Sequence variants of a minibinder against a DUF169 domain-containing protein

The target is a bacterial DUF169 domain-containing protein.

Target sequence: MKETFERFVEAFEMSEYPVLFGYSDDLPAGTLLPPVGEHVCLFALLARTRKEGNPVAFSRSHHGCLGGGYYMGFLDKPREGIEYILSCGIPGQMEGKRFLKTPEIARSRIAQGGGVPAPKKFALFTRADRAQHGEDPEVVIFFAPPDILGGLHALANFDREDEAVVAPFSSGCCAVVTHPLKEGARADARAVLGLFDLSVRTRVQRDVLTFAVPYRMYLRMAENVPESFLVTKTWGVIRKRVRD

Starting binder sequence: GYEITAEVLGIDEENRLVHARIRVIDPDGNPAQVDLELNLYAGGASPAELRALLDSLARSDADDLDELN

Computed backbone of the complex, before any changes:
């Protein structure tokens, strides 16, 4: 597993390993979890995973925030008032984010689906070079700038007759957990380009987005590398400035 | 430069968790506003491994951590 990710990272000349996501009943020693009752953003903890390699986990009791807990499949309901939080707010009580025009629009989008129920005790995020022997991950999450994202996008489409990438309007947690999990259950899984959630943009570099790939689809992408654009002069041109 | 420290706040022996507070100290020696509370899962780590994990997080005294072994 580690060697496969090393070859993939080297082929793209990526500056960082992807983060692997899956559910687990066990944790590596040194795994970080949010405290009980404190709001901690998923991407704030993942910054440590990306930079330092610490595994990070969430659970029903240690979910970090109600949105994350809901979309990771630990909580049964979204945060009360979420339709107002995403829209106009409630005067004197909460400021709305005004991402959606009305609570009715927000309510409709939320009704279209929630998280996939968590099948195990923990949602576990591990940087790929630090992954231990165990079960395959569910999702491979790349944090990458546009040139690398363009390469990932092209590689995802390389052997497909239909579009292989989607970019749903969604929260950051949906982009790296919920949507890729649901895509992984499809016969023709699609990768999820995301992290357009303005509320968490400051948790990553300004030119970084996420490209979240169901694990089975990642394996096919990795197998396709030798036949893909990565061995061509087109990539050679891009590669020169990726190092800049 | 900035300095990061972790202080042990408590221990959950049943679940093998060490509750810690992460502080960021700016170059002037003042605490940054963003204190982050975390749990560190000790698992079955040896005393030496737990020490290394603690050192990577902070300079905090590890005395409370020894209660987990």
């Amino acid at each position: 597993m580690k060697e496969t990710f090393e070859r993939f990272v080297e082929a793209f000349e990526m500056s960082e390993y992807p983060v692997l996501f899956g559910y687990s009943d066990d944790l590596p020693a040194g795994t970080l979890l949010p405290p009980v009752g404190e709001h901690v953003c998923l991407f704030a903890l993942l910054a440590r995973t990306r930079k330092e390699g610490n595994p990070v986990a969430f659970s029903r009791s240690h979910h970090g925030c109600l949105g994350g807990g809901y979309y990771m499949g630990f909580l049964d309901k979204p945060r009360e008032g979420i339709e107002y939080i995403l829209s106009c707010g409630i005067p004197g009580q909460m400021e709305g984010k005004r991402f959606l025009k009305t609570p009715e629009i927000a309510r409709s989008r939320i009704a279209q689906g929630g998280g996939v129920p968590a099948p195990k005790k923990f949602a576990l995020f591990t940087r790929a070079d630090r992954a231990q022997h165990g079960e395959d991950p569910e999702v491979v999450i790349f944090f990458a700038p546009p040139d690398i994202l363009g390469g990932l996008h092209a590689l995802a489409n390389f052997d497909r007759e239909d579009e292989a990438v989607v970019a749903p309007f969604s929260s950051g947690c949906c982009a790296v957990v919920t949507h890729p999990l649901k895509e992984g259950a499809r016969a023709d899984a699609r990768a999820v380009l995301g992290l357009f959630d303005l509320s968490v943009r400051t948790r990553v570099q300004r030119d970084v987005l996420t490209f979240a790939v169901p694990y089975r689809m990642y394996l096919r992408m990795a197998e396709n590398v030798p036949e893909s654009f990565l061995v061509t002069k087109t990539w050679g041109v891009i590669r020169k400035r990726v190092r800049d | 430069g900035y300095e990061i420290t972790a202080e042990v706040l408590g221990i959950d022996e049943e679940n093998r968790l060490v509750h810690a507070r992460i502080r960021v100290i700016d170059p002037d020696g003042n605490p940054a506003q963003v204190d982050l509370e975390l749990n560190l899962y000790a698992g079955g780590a040896s005393p030496a491994e737990l020490r290394a994990l603690l050192d990577s997080l902070a300079r905090s005294d590890a005395d409370d951590l020894d209660e987990l072994n």

All structures and binding outcomes described here are computed predictions, not experimental measurements.

The first candidate changes binder Leu36 to Trp, which is predicted to be inconsequential for binding. Leucine, in the third strand, only grazes target Arg48. Tryptophan also reaches target Ala44 and Leu45, but just as lightly, and the starting design remains the current lead.

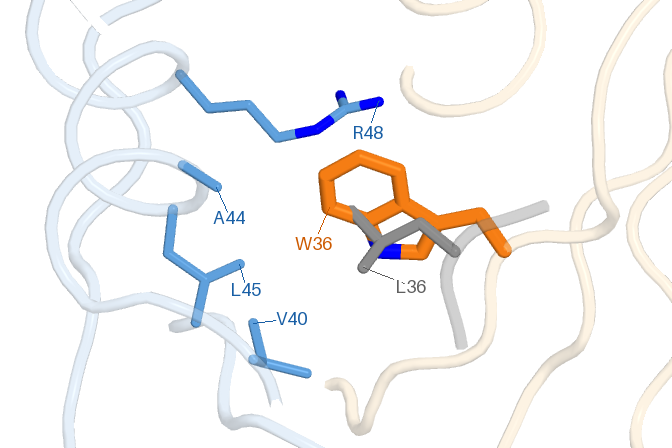
Leu36 to Trp near target Ala44, Leu45 and Arg48, with the old side chain gray, the new one orange and target residues blue. In every panel, a dashed line is a polar contact in that particular model; the text follows the consensus of the predictions, so the two can differ.

Changing Asp61 to Tyr, in the binder's helix, greatly strengthens predicted binding. Aspartate has no stable target contact, and tyrosine only brushes target Arg48. However, binder Ser60 gains hydrogen bonds to target Arg48 and Lys51, and binder Asp64 gains a salt bridge to that arginine, suggesting that the helix seats better. This candidate becomes the current lead.

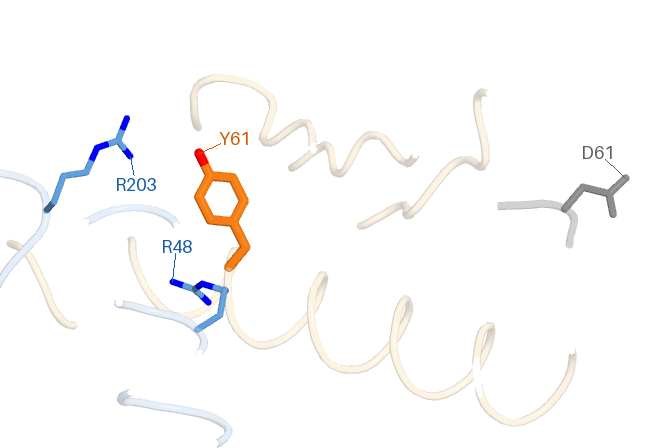
Asp61 to Tyr near target Arg48 and Arg203, with the old binder laid onto the new pose.

The Val34 to Pro form of the binder is expected to grip the target more tightly. Neither residue makes a lasting target contact from this loop, so contacts do not explain the gain, though proline may stiffen the backbone. The edit is carried forward.

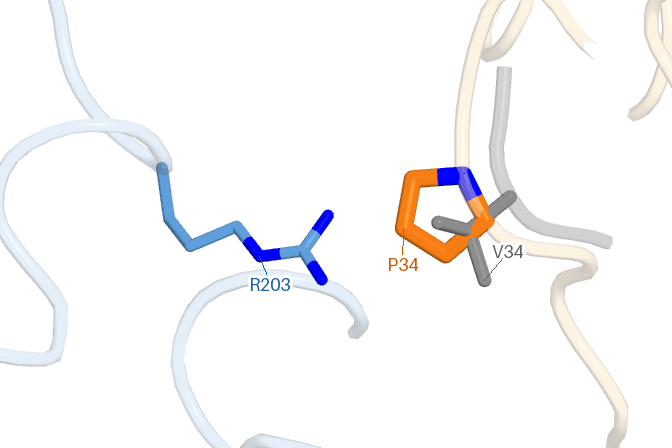
Val34 to Pro near target Arg203.

With Leu53 to Gln and Ser56 to Lys in the binder's helix, modelled binding improves greatly over the current lead. Position 53 stays in slight contact with target Gly30 and Asn54. Lys56 replaces a hydrogen bond to target Glu52 with packing and a salt bridge, and binder Leu40 settles against target Leu32. The charge pair plausibly helps, but neither edit is tested alone. Both are kept.

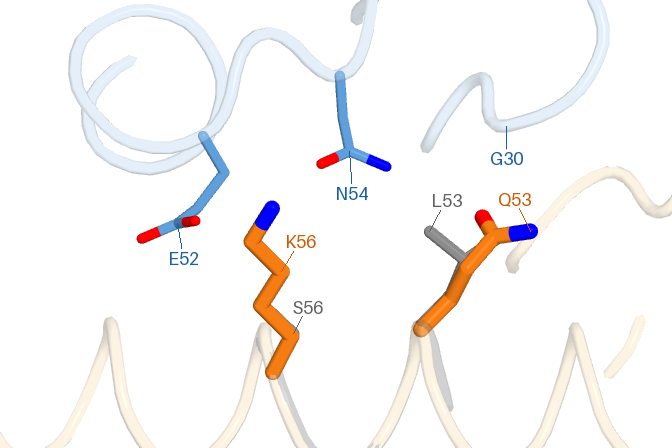
Leu53 to Gln and Ser56 to Lys near target Gly30, Glu52 and Asn54.

For the candidate combining Tyr41 to Pro and Leu68 to Asp, predicted binding deteriorates sharply. In the current lead, Tyr41 lies against target Leu27, Pro28, Ala29 and Thr31 and forms backbone hydrogen bonds with Gly30 and Thr31, while binder Leu68 rests on target Arg203, Val204 and Gln205. The edited binder cannot be placed reliably. Proline lacks an amide hydrogen and may break the strand pairing, and aspartate is a poor substitute for nonpolar packing. Either could be responsible, and both are discarded.

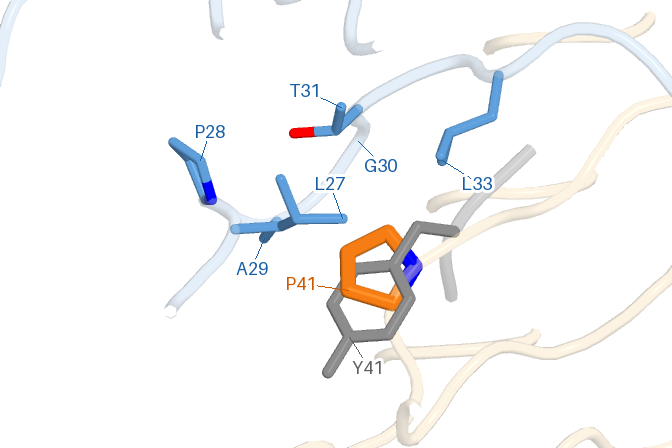
Tyr41 to Pro beside target Leu27 through Thr31.

When binder Asn39 is changed to Glu, computed binding holds steady. This strand position keeps its backbone hydrogen bond with target Leu33, but trades packing on Leu33 and a hydrogen bond to target Pro34 for packing on target Pro35. The backbone may matter more here than the side chain. Asn39 is retained.

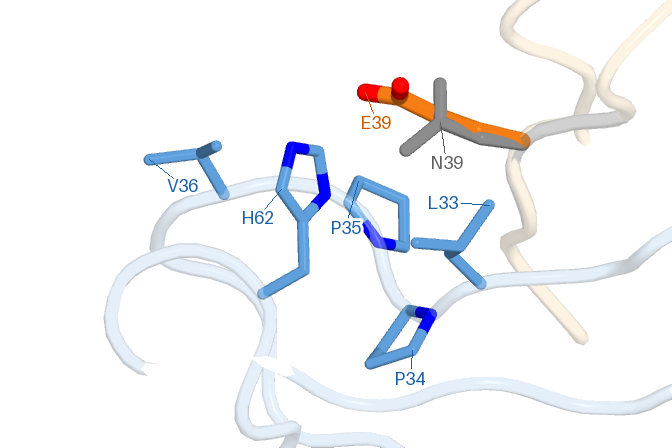
Asn39 to Glu near target Leu33, Pro34 and Pro35.

For predicted binding, the paired binder edits Glu37 to Gln and Asp64 to Glu are inconsequential. Gln37 removes a negative charge near target Glu38 and still meets target Pro35. Glu64 keeps the salt bridge to target Arg48 but merely packs against Lys51. Binder Leu36 and Leu57 gain packing, while Ser60 loses its hydrogen bond to target Arg48. Gains and losses may cancel, and neither edit is adopted.

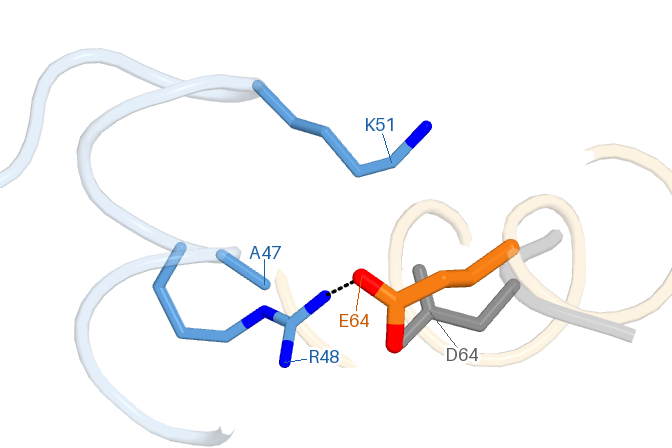
Asp64 to Glu near target Ala47, Arg48 and Lys51.

The expected consequence of Asp63 to Glu is preserved binding. On the binder's helix, the longer side chain turns a marginal contact with target Lys51 into a salt bridge, but also approaches the like charge of target Glu52, which may offset it. The current lead stands.

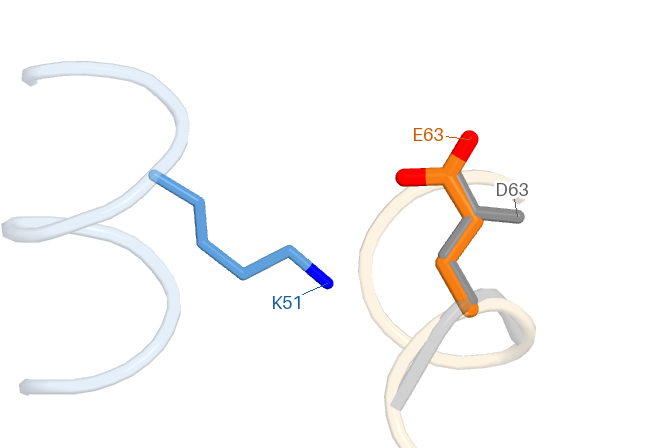
Asp63 to Glu near target Lys51.

The Leu57 to Ser form of the binder is predicted to hold the target less tightly. Leucine reaches from the helix to target Leu32 and Arg48, whereas serine hydrogen bonds to target Glu52. Binder Gln53 and Ser60 gain hydrogen bonds too, although Lys56 nears the like charge of target Arg130. The polar gains apparently cannot replace the nonpolar packing, and Leu57 stays.

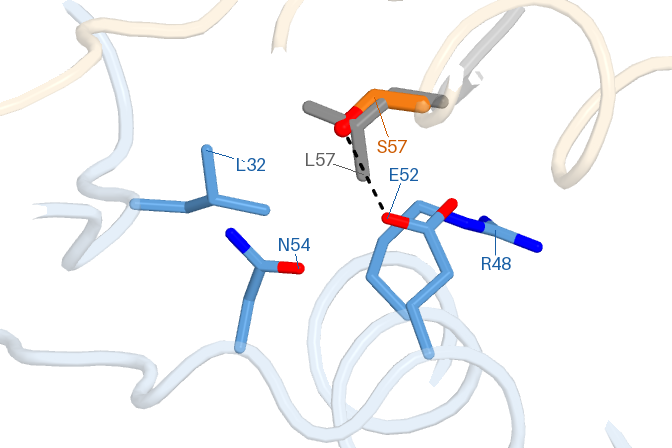
Leu57 to Ser near target Leu32, Arg48 and Glu52.

With binder edits Glu37 to Arg and Leu68 to Tyr, modelled binding is level with the current lead. Arg37 converts a like-charge pairing with target Glu38 into a salt bridge, but leaves target Pro35. Tyr68 keeps leucine's packing partners and adds target Ala47. Binder Ser60 and Glu67 gain hydrogen bonds as Leu17 loses packing on target His62. The added contacts bring no evident net advantage, so neither edit is kept.

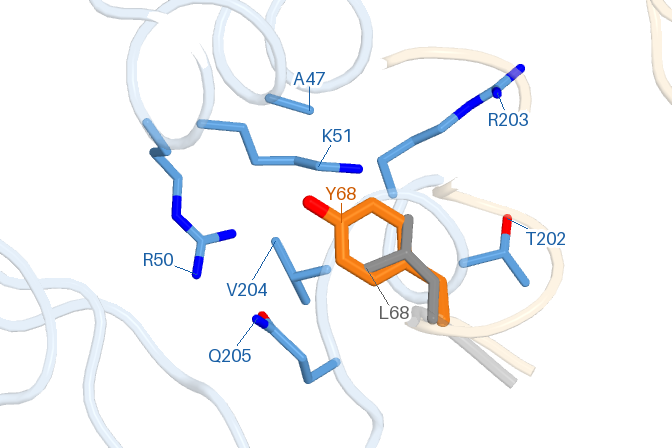
Leu68 to Tyr near target Ala47, Arg203, Val204 and Gln205.

The next candidate carries Gly43 to Pro and Leu50 to Val; relative to the current lead, predicted binding improves. In a binder loop, Pro43 sits against target Ala29, which glycine scarcely reaches. Position 50 has no persistent target contact before or after, and binder Leu17 loses packing on target His62. A stiffer, better packed loop is one explanation, but the two effects cannot be separated. Both edits enter the current lead.

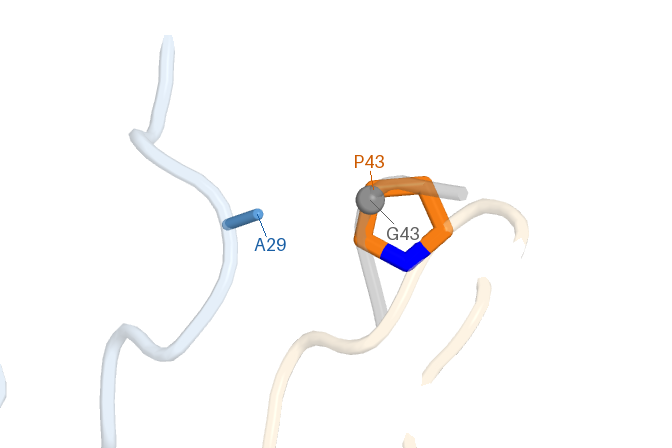
Gly43 to Pro near target Ala29.

When Leu17 is changed to Tyr in the binder's second strand, computed binding holds steady. Tyrosine firms up leucine's glancing contacts with target Leu33 and His62 and adds target Leu27. Extra packing here seems to count for little, and the edit is set aside.

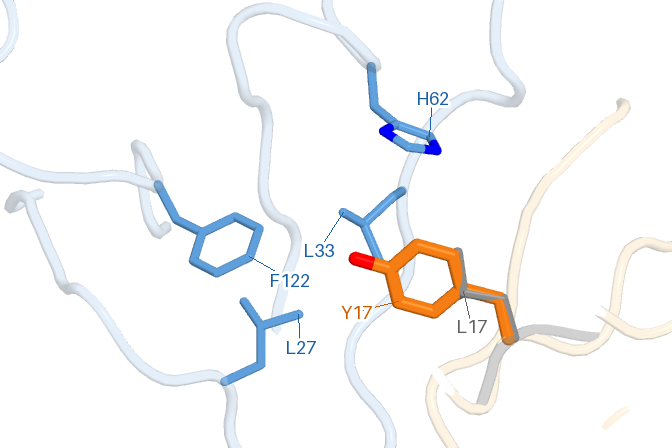
Leu17 to Tyr near target Leu27, Leu33 and His62.

Binder Glu37 to Phe makes little difference to predicted binding. The ring keeps the contact with target Pro35 and removes the charge beside target Glu38, while binder Leu38 loses its packing on target Leu45. The apparent repulsion may cost little, and the current lead is unchanged.

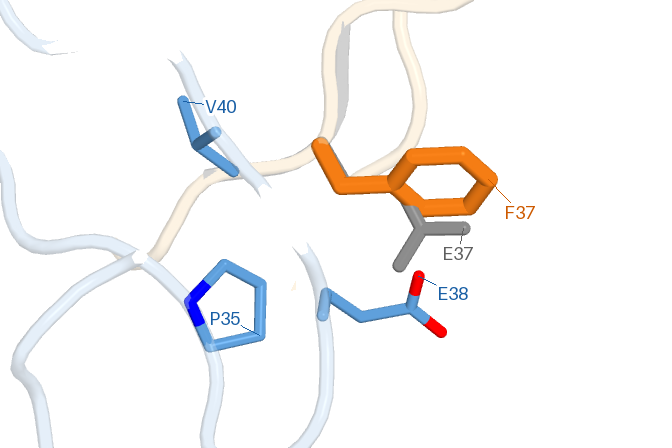
Glu37 to Phe near target Pro35, Glu38 and Val40.

Changing binder Asn39 to Tyr preserves modelled binding. Tyrosine gives up asparagine's side-chain contacts to lie against target Pro35 and His62, and binder His19 loses its contact with that proline. As with glutamate, the backbone bond to target Leu33 survives, which may explain the tolerance. The edit is not taken forward.

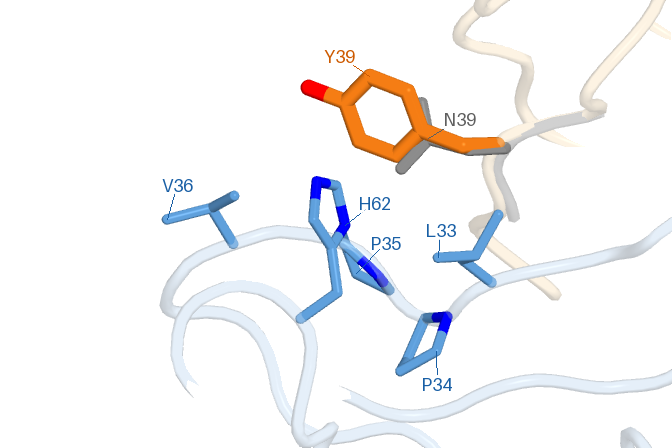
Asn39 to Tyr near target Leu33, Pro35 and His62.

The Lys56 to His form of the binder is expected to grip about as tightly as the current lead. Histidine still lies against target Glu52, with a hydrogen bond in place of the salt bridge, so a full positive charge appears unnecessary. Lys56 remains.

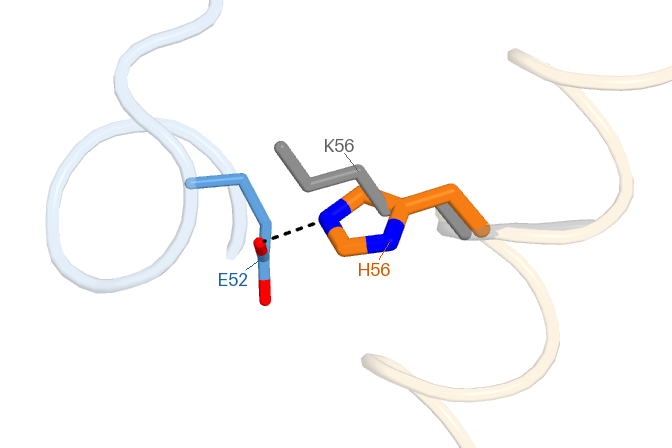
Lys56 to His near target Glu52.

With Leu38 to Ser in the binder's third strand, predicted binding falls far below the current lead. Leucine nestles against target Leu32 and Leu45, whereas serine only skims target Leu32, Leu33 and Pro35. Binder Tyr41, Ser60 and Asn69 also lose contacts, suggesting that this hydrophobic anchor positions much of the interface. The edit is rejected.

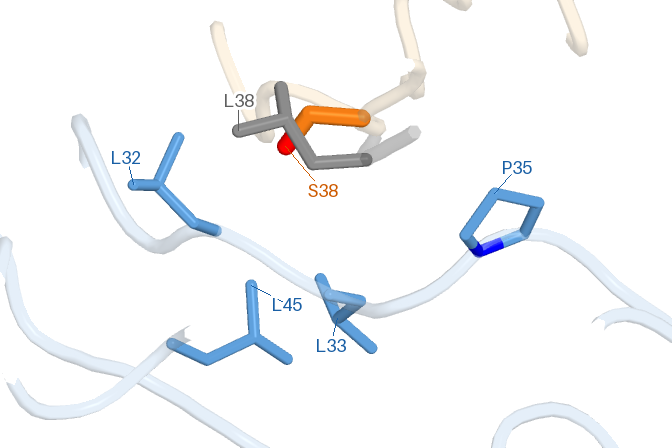
Leu38 to Ser near target Leu32, Leu33, Pro35 and Leu45.

For the candidate with binder edits Pro34 to Asp and Ser60 to Glu, computed binding deteriorates. Asp34 forms a salt bridge with target Arg203, which proline by now lightly touches. Glu60 keeps the backbone hydrogen bond to target Lys51, but loses serine's hydrogen bonds to target Arg48 and Glu52 and brings a like charge near the latter. Those changes or a looser loop could be responsible, and neither edit is kept.

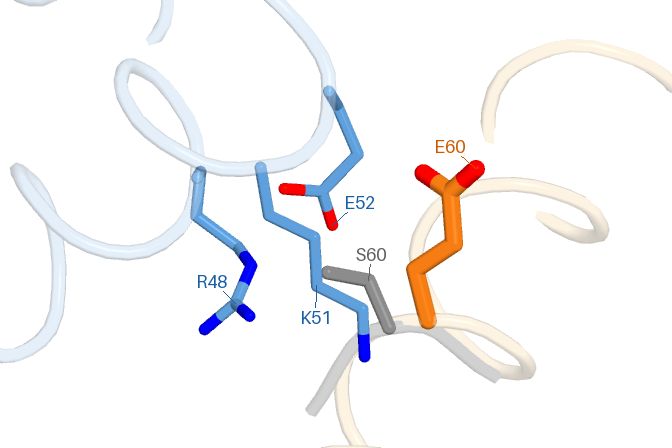
Ser60 to Glu near target Arg48, Lys51 and Glu52.

When binder Ser60 is changed to Tyr, predicted binding drops. The backbone bond to target Lys51 persists, but the hydrogen bonds to target Arg48 and Glu52 disappear. Binder Lys56 and Leu57 also lose contact with Glu52 and Arg48, respectively. Together with the glutamate variant, this suggests a site suited to a small polar residue, and Ser60 stays.

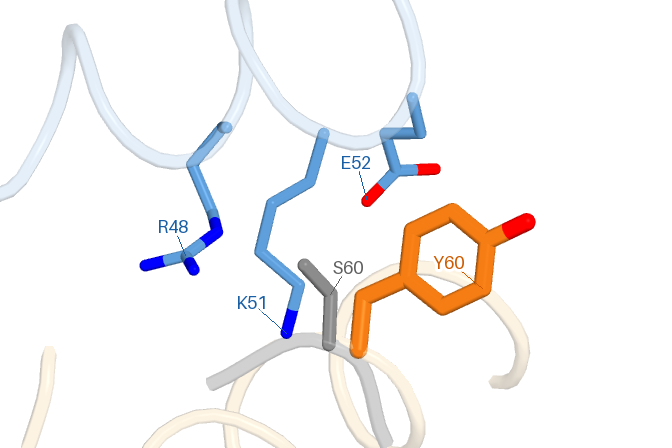
Ser60 to Tyr near target Arg48, Lys51 and Glu52.

The best design overall combines Val34 to Pro, Gly43 to Pro, Leu50 to Val, Leu53 to Gln, Ser56 to Lys and Asp61 to Tyr. Its interface is confidently modelled, and its predicted binding is far better than that of the starting design.

Final binder sequence: GYEITAEVLGIDEENRLVHARIRVIDPDGNPAQPDLELNLYAPGASPAEVRAQLDKLARSYADDLDELN

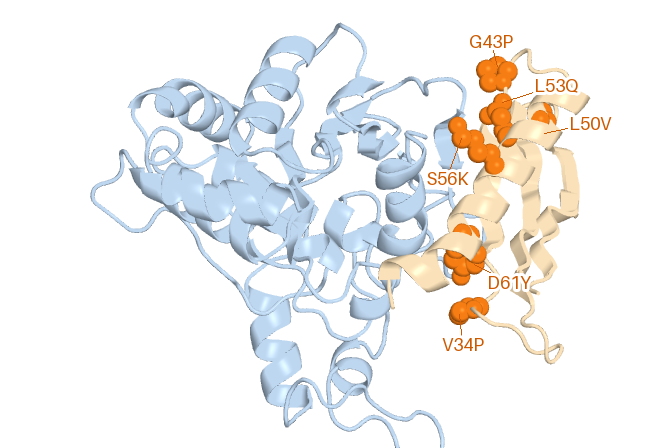
The final complex, with the target pale blue, the binder pale orange and side chains that differ from the start as orange spheres.

The predictions favor a binder whose third strand pairs, through the backbone of positions 39 and 41, with target Gly30, Thr31 and Leu33, and whose hydrophobic Leu38 and Leu57 cover target Leu32. Facing target Arg48, Lys51 and Glu52, they favor a helix with a small hydrogen-bonding serine at 60, tyrosine rather than aspartate at 61, lysine or histidine at 56, and probably an acid at 64. Proline is favored at binder loop position 34, and at 43 when paired with Val50.

Binder positions 17, 36, 37, 39 and 63 accept the substitutions tried without predicted gain, so an added contact does not guarantee improvement. The predictions argue against serine at 38 or 57, a bulky residue at 60, and the combination of proline at 41 with aspartate at 68.